Shaping a nanobody against a STAS/SEC14 domain protein

The target is a STAS/SEC14 domain-containing protein from Alphaproteobacteria. Its binding site centres on the end of a helix and the loop that follows, flanked by a second loop and a partly hydrophobic patch on the neighbouring strands.

Target sequence: MPGLSMSLLASQDGRIAHVRLFGDNGFEASAINAETISDYVASRRFGALIIDWSECSMLQTAPQFDAVAARFAARLSPTTRFIVLHRPDQFGHALFLTRALHRAGFPARAFQSEAECLLWLASQDTSPQQTG

Starting nanobody sequence: QLQLVESGGGLVQPGGSLRLSCEASGFTVSDYSMGWYRQAPGKQRELVAYIAIVGTLWYADSVKGRFTISRDNAKNTVYLQMNSLRPEDTAIYYCAKREFSDDSWERTYWGKGTPVTVSS

A model of the two together, with the target as the first chain:
Amino acid sequence: MPGLSMSLLASQDGRIAHVRLFGDNGFEASAINAETISDYVASRRFGALIIDWSECSMLQTAPQFDAVAARFAARLSPTTRFIVLHRPDQFGHALFLTRALHRAGFPARAFQSEAECLLWLASQDTSPQQTG
Amino acid sequence: QLQLVESGGGLVQPGGSLRLSCEASGFTVSDYSMGWYRQAPGKQRELVAYIAIVGTLWYADSVKGRFTISRDNAKNTVYLQMNSLRPEDTAIYYCAKREFSDDSWERTYWGKGTPVTVSS
Repeated sequence: MPGLSMSLLASQDGRIAHVRLFGDNGFEASAINAETISDYVASRRFGALIIDWSECSMLQTAPQFDAVAARFAARLSPTTRFIVLHRPDQFGHALFLTRALHRAGFPARAFQSEAECLLWLASQDTSPQQTG
Repeated sequence: QLQLVESGGGLVQPGGSLRLSCEASGFTVSDYSMGWYRQAPGKQRELVAYIAIVGTLWYADSVKGRFTISRDNAKNTVYLQMNSLRPEDTAIYYCAKREFSDDSWERTYWGKGTPVTVSS
């Protein structure tokens, strides 16, 4: 069975990992890929990670996303920020993953377009942070 | 009204132990990811221990093996057991509740903090 391939990219400033997945993204592939993605994020010290589903098909069930999130939690600091970039027909899967990531202790959000995601990220970088 | 009240800090010799408590009111601790942060003078506040909703634990490398986070849902309380304390553990320790959202990354609610001093 062919494994799920991925592109391991980064934002222009090097602070955000951008991982694009290809092919059929079932549970076994996504669990294995979570380890590879975690190594990439940790070795490069990225604070944020875009998981890009634009070129893959989603085959997981809702409970399987908690297991995927647990794989990330075993390897990544809970300060790591997740973005799920997805097509409109992947909304349900994106919701399952973001909620599983929240339960595992990660900030997470989903977007249906890369442009919208990048605009939102830029607005967050300029917002004042509360200390309390 | 939401409150986080830390206690158990104090002065302790190197090698000693302290147990910090964080009693929550206005919310249930098991519904949220909870953490202990610390801030030494002139330093940024750093996460040292964390317990997720699903029970996954995380520790900063500087405290791994020495600190243990736990929660007691019946008492609505989160603990930090600190063993083998070192002078570099001197800081104000803050209990924190992390609330995740779809509109922003998160909102972190802090207690007032409890000071810990480790010195001879």

All structures and outcomes here are computed predictions that have not been tested experimentally. Residues are numbered sequentially along each chain, not by an antibody scheme.

In the starting design, CDR2 meets the target's helix end at Arg103 and Ala104 and its loop at Ser77 and Pro78. CDR3 lies across the target's Gly105 to Arg109 and reaches Arg81, Phe82, Ile83 and Trp120. Each variant is made from the best design so far and compared with it.

The first replacement, Glu99Asp in CDR3, is predicted to make the binder superior to the starting design. Neither side chain has a steady contact with the target. Elsewhere, binder Trp105 gains packing against target Arg109, while binder Asp102 loses a salt bridge to target Arg99. Shortening the side chain by one methylene may therefore act indirectly, through the way the loop settles. Asp99 is carried forward.

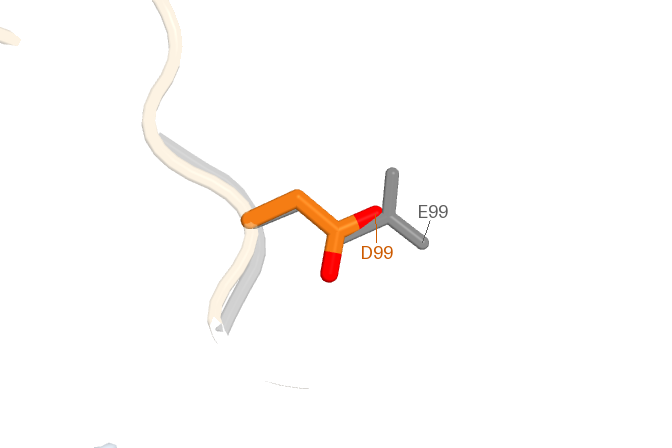
Glu99Asp, with no target residue near enough to draw; close-ups show the old side chain in gray, the new in orange and target residues in blue. Each close-up shows one of several predicted models, with close polar atoms joined by dashes; the discussion ignores those that don't recur across predictions.

Swap in Val54Thr/Tyr109Leu and the nanobody ends up a stronger predicted binder. In CDR2, Thr54 has much the same shape as valine and keeps both the packing and the backbone hydrogen bond with target Arg103. Position 109 in CDR3 has no steady contact before or after. The contacts do not explain the gain, and neither replacement can be credited alone. Both are kept.

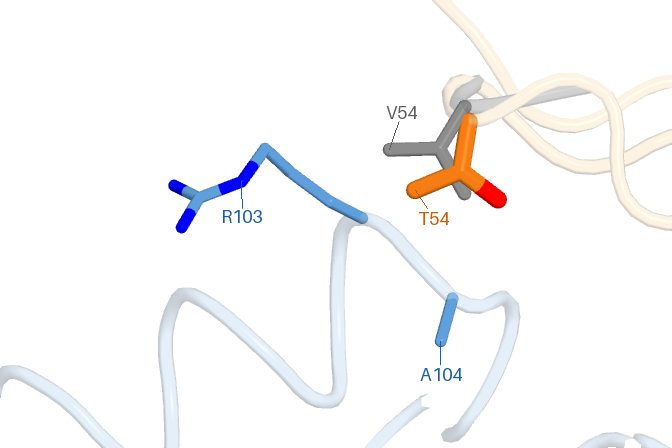
Val54Thr beside target Arg103 and Ala104.

After Ala52Lys/Phe100Met, the binder is expected to hold the target far more loosely than the best design so far does. No reliable bound arrangement emerges. Previously, binder Ala52 sat against target Ala104, and binder Phe100 covered target His102, Gly105, Phe106 and Pro107. A long, charged lysine may not fit where a methyl group did, and methionine lacks a flat ring; either could be responsible.

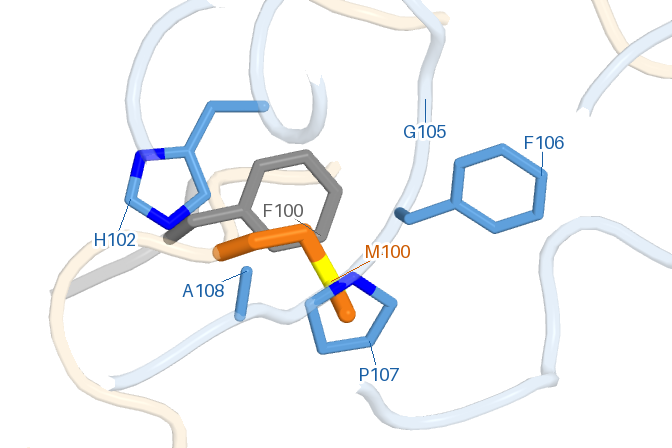
Phe100Met laid onto the earlier pose, with target His102 and Gly105 to Ala108.

With Thr54His in place, predicted binding is much weaker. Histidine still rests against target Arg103, but the hydrogen bond between the two backbones is gone. The bulkier ring probably keeps CDR2 from approaching the helix end as before, which illustrates how a side chain can govern a bond it takes no part in.

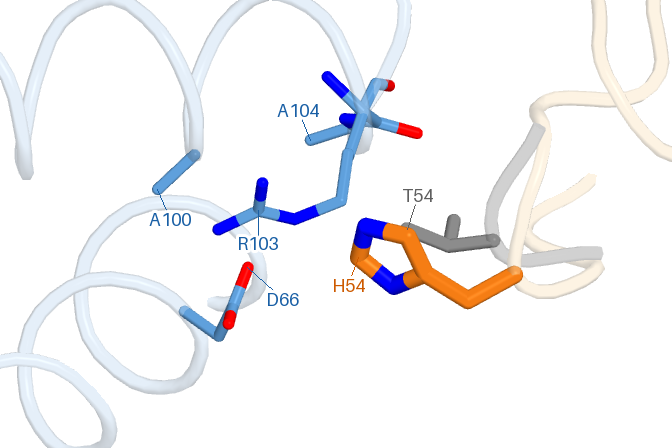
Thr54His among target Asp66, Ala100, Arg103 and Ala104.

In terms of modelled binding, Phe100Arg/Glu106Asp makes the binder far inferior to the best design so far. The variant cannot be placed on the target with confidence. Binder Glu106 only grazed target Pro107, whereas Phe100 lay across that whole loop. Exchanging the ring for a flexible, charged side chain is the likelier cause, although the pair does not isolate it.

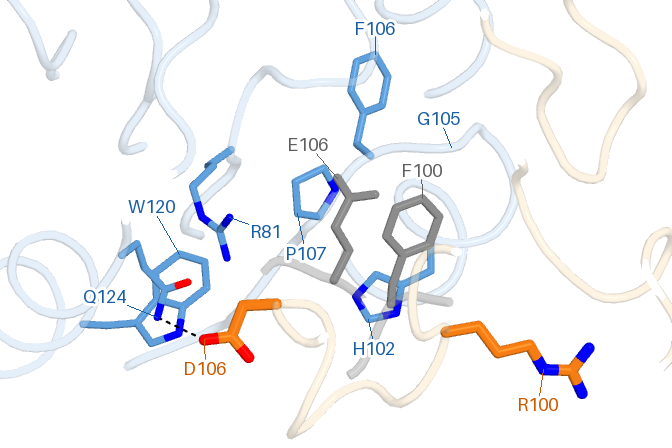
Phe100Arg/Glu106Asp with target Arg81, His102, Gly105 to Pro107, Trp120 and Gln124.

Swapping in Trp58Tyr gives a weaker predicted binder. Tyrosine in this CDR2 position touches the same target residues as tryptophan, Ser77 and Pro78. Proline stacks well against aromatic faces, and the larger indole presumably covers it more fully than a single ring can.

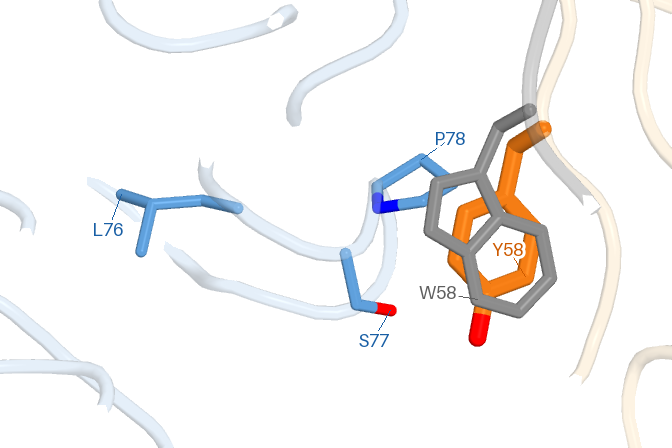
Trp58Tyr next to target Leu76, Ser77 and Pro78.

After Ile53Met/Phe100Leu, the computed hold on the target is looser. Binder Met53 still touches target Arg103 but lacks isoleucine's backbone hydrogen bond to it. Binder Leu100 keeps the ring's packing partners and adds a backbone hydrogen bond to target His102, while binder Arg98 loses its bond to target Gly105. The new bond apparently fails to offset these losses, which cannot be assigned to either replacement alone.

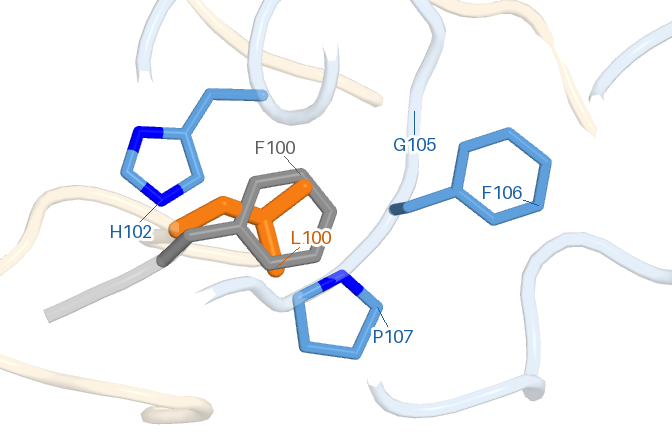
Phe100Leu with target His102, Gly105, Phe106 and Pro107.

With Thr108Ile in place, predicted binding is about the same as for the best design so far. Neither threonine nor isoleucine at this CDR3 position makes a steady contact here, which is consistent with the lack of effect. The variant is set aside.

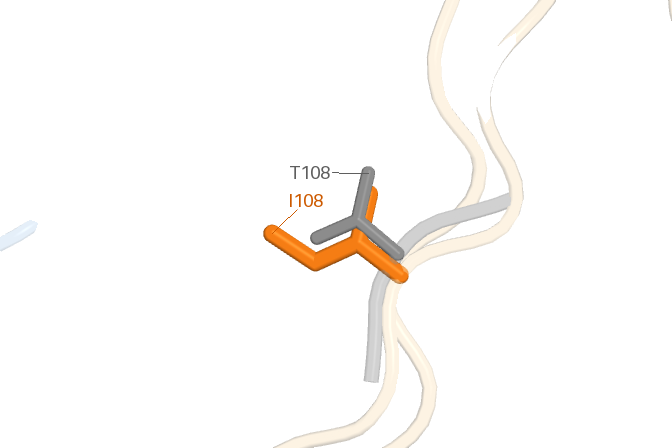
Thr108Ile, with no target residue close enough to be drawn.

The pair Arg98Leu/Trp105Tyr is predicted to yield a greatly inferior binder, with no dependable binding geometry. Binder Arg98 had donated hydrogen bonds to the target backbone at Pro78 and Gly105, something a leucine side chain cannot do. Binder Trp105 had spread over target Arg81 to Ile83, Pro107 to Arg109 and Trp120, a patch that tyrosine may be too small to fill. Either loss, or both, could unseat CDR3.

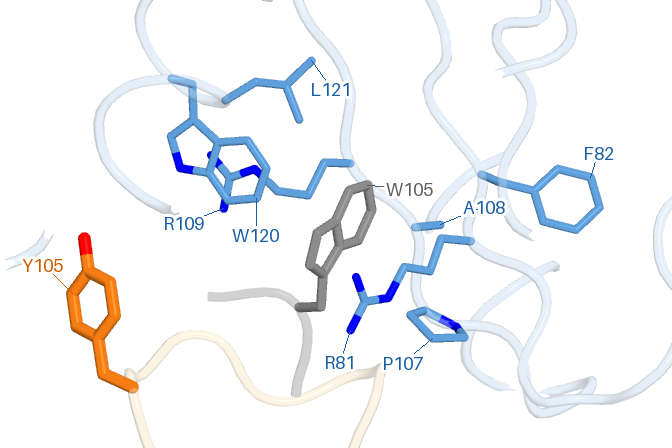
Trp105Tyr laid onto the earlier pose, near target Arg81, Phe82, Pro107, Arg109 and Trp120.

Introduce Ile53Ala/Thr54Leu and the nanobody ends up a weaker binder in the model. Binder Ala53 loses the backbone hydrogen bond to target Arg103 and scarcely reaches that residue. Binder Leu54 keeps its own bond and extends to target Asp66, Ala70 and Ala104, while binder Thr56 now meets target Ala73. The wider contact does not bring a better result, possibly because the grip at position 53 matters more.

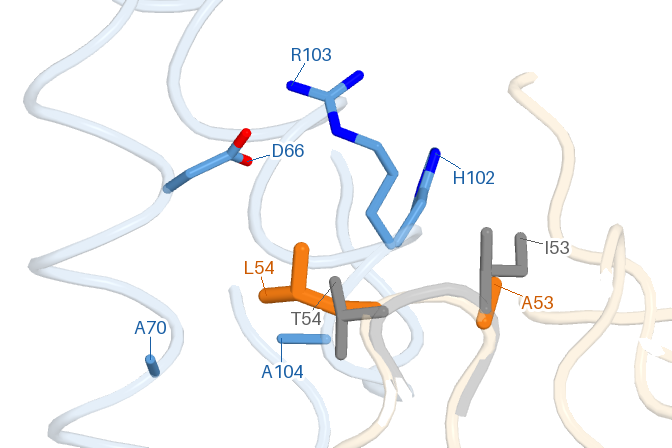
Ile53Ala/Thr54Leu with target Asp66, Ala70 and His102 to Ala104.

After Thr54Ala, the binder is expected to hold on about as tightly as the best design so far. Alanine preserves the backbone hydrogen bond and the packing with target Arg103. Threonine's hydroxyl thus seems dispensable, and the contrast with histidine suggests that this position chiefly needs to let the backbones meet. Thr54 stays.

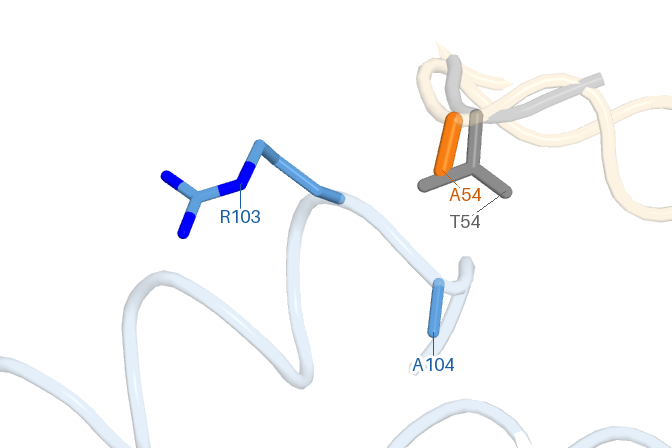
Thr54Ala beside target Arg103 and Ala104.

With Trp58Ser/Glu106Ile in place, computed binding is far weaker, and no convincing complex forms. Serine is too small to replace the indole against target Ser77 and Pro78, while the binder's Glu106 had only brushed target Pro107. The earlier decline with tyrosine points to position 58, though a contribution from Ile106 cannot be excluded.

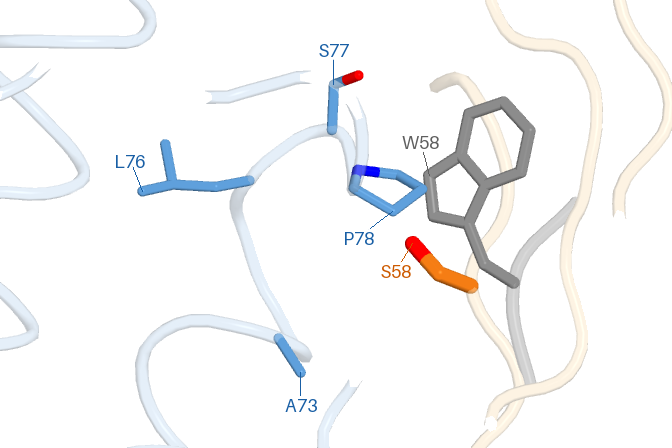
Trp58Ser with target Ala73, Leu76, Ser77 and Pro78.

For predicted binding, Asp103Trp makes the nanobody inferior to the best design so far. At this stage the CDR3 aspartate only skims target Arg109 and Trp120. Tryptophan lies against target Ala48, Arg81 to Ile83, Trp120 and Leu121, with a backbone hydrogen bond to Arg81. However, binder Arg98 loses its bond to target Gly105, and binder Phe100 leaves target Gly105 and Phe106. The new ring seems to gain its place at the expense of the central contacts.

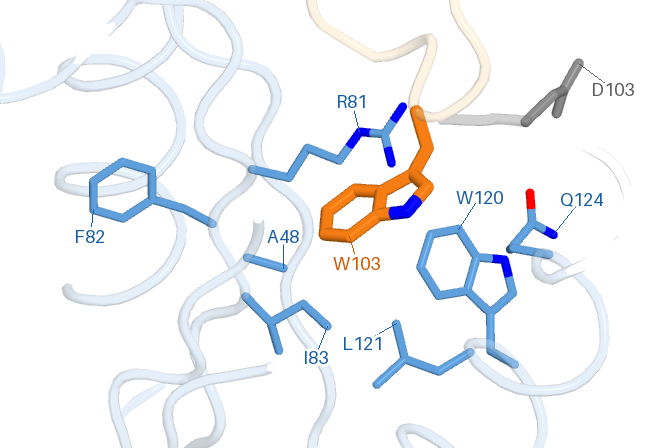
Asp103Trp, with the earlier binder laid onto the new pose, near target Ala48, Arg81 to Ile83, Trp120 and Leu121.

Swap in Tyr50Trp and the result is a much weaker predicted binder. The CDR2 tyrosine touched target Pro78 and Gly105 and formed a hydrogen bond to the Gly105 backbone. Tryptophan retains only the proline contact. Its broader ring may fit poorly between the two target loops.

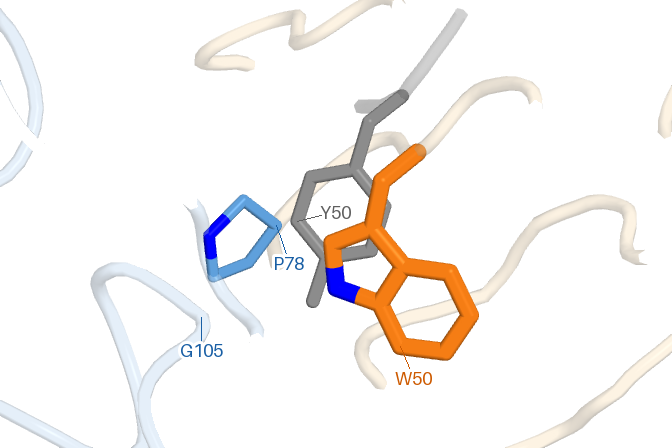
Tyr50Trp with target Pro78 and Gly105.

After Tyr50Thr/Thr108Ile, the binder is predicted to hold the target more tightly than the best design so far does. Like tryptophan, Thr50 keeps only the contact with target Pro78, so bulk explains the previous result better than the missing hydrogen bond does. Binder Arg98 gains packing on that proline as framework Leu47 loses it. Binder Ile108 now pairs its backbone with Gln130 and Gly132 in the target's tail, and binder Glu106 adds a backbone hydrogen bond to target Gln129. Because Thr108Ile alone changed little, the gain appears to require Thr50, by itself or together with Ile108. Both are carried forward.

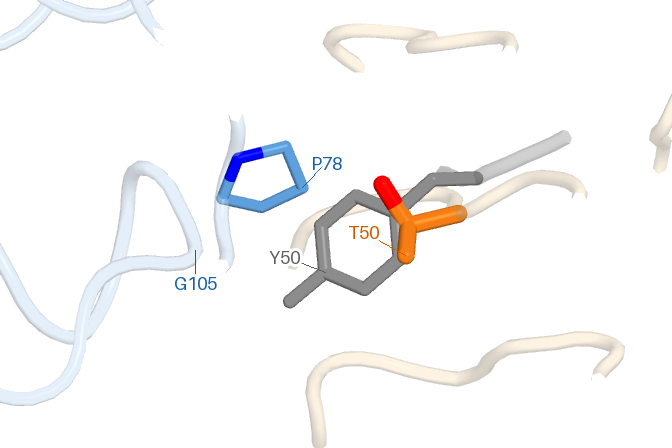
Tyr50Thr with target Pro78 and Gly105.

With Thr56Val in place, modelled binding is about unchanged. These similarly shaped CDR2 side chains both make only glancing contact with target Ala73. The bond from binder Glu106 to target Gln129 disappears without evident cost, suggesting that it contributes little. Thr56 is retained.

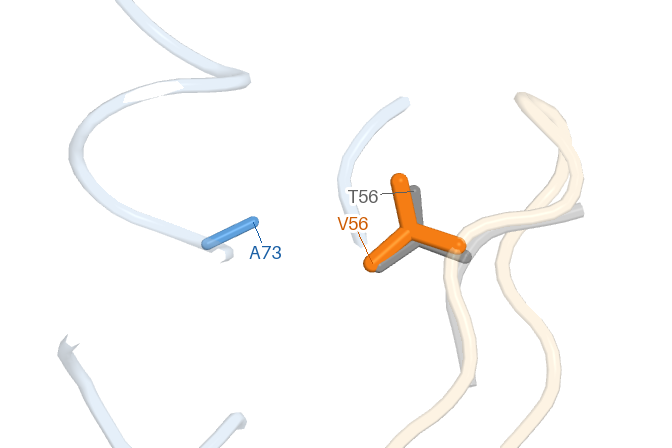
Thr56Val near target Ala73.

The best design overall carries Tyr50Thr/Val54Thr/Glu99Asp/Thr108Ile/Tyr109Leu. It is predicted to bind far better than the starting nanobody, with a confidently modelled interface.

Final sequence: QLQLVESGGGLVQPGGSLRLSCEASGFTVSDYSMGWYRQAPGKQRELVATIAITGTLWYADSVKGRFTISRDNAKNTVYLQMNSLRPEDTAIYYCAKRDFSDDSWERILWGKGTPVTVSS

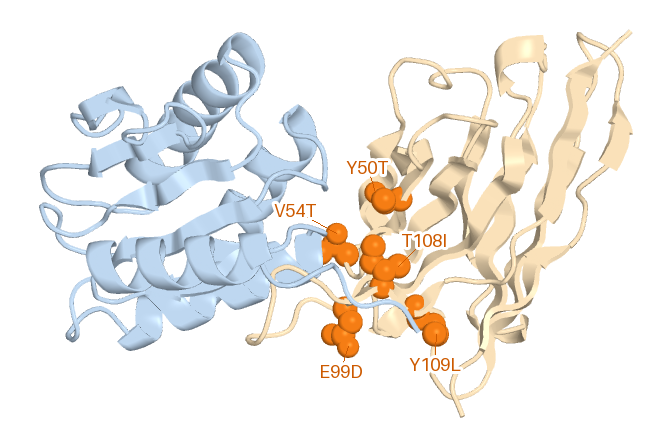
The final complex, with the target in pale blue, the binder in pale orange and the side chains that differ from the start as orange spheres.

Against this target, the predictions favor three aromatic side chains on the binder: Trp58 on the target's Pro78 loop, Phe100 across its His102 and Gly105 to Pro107, and Trp105 on the strand patch beside its Trp120. Only Trp58 is tested by a single replacement, so the case for the other two is less direct. The target's exposed backbone also calls for partners, supplied by binder Arg98 at Pro78 and Gly105 and by the main chain of binder positions 53 and 54 at Arg103. The preferred designs keep alanine at 52, isoleucine at 53 and a small residue such as threonine or alanine at 54.

Around this core, the predictions favor a compact threonine at binder position 50 combined with Ile108 along the target's tail, and aspartate at 99, whose effect seems indirect. They argue against shrinking the three aromatics, placing tryptophan at 50 or histidine at 54, and adding bulk that wins new contacts while displacing the central ones.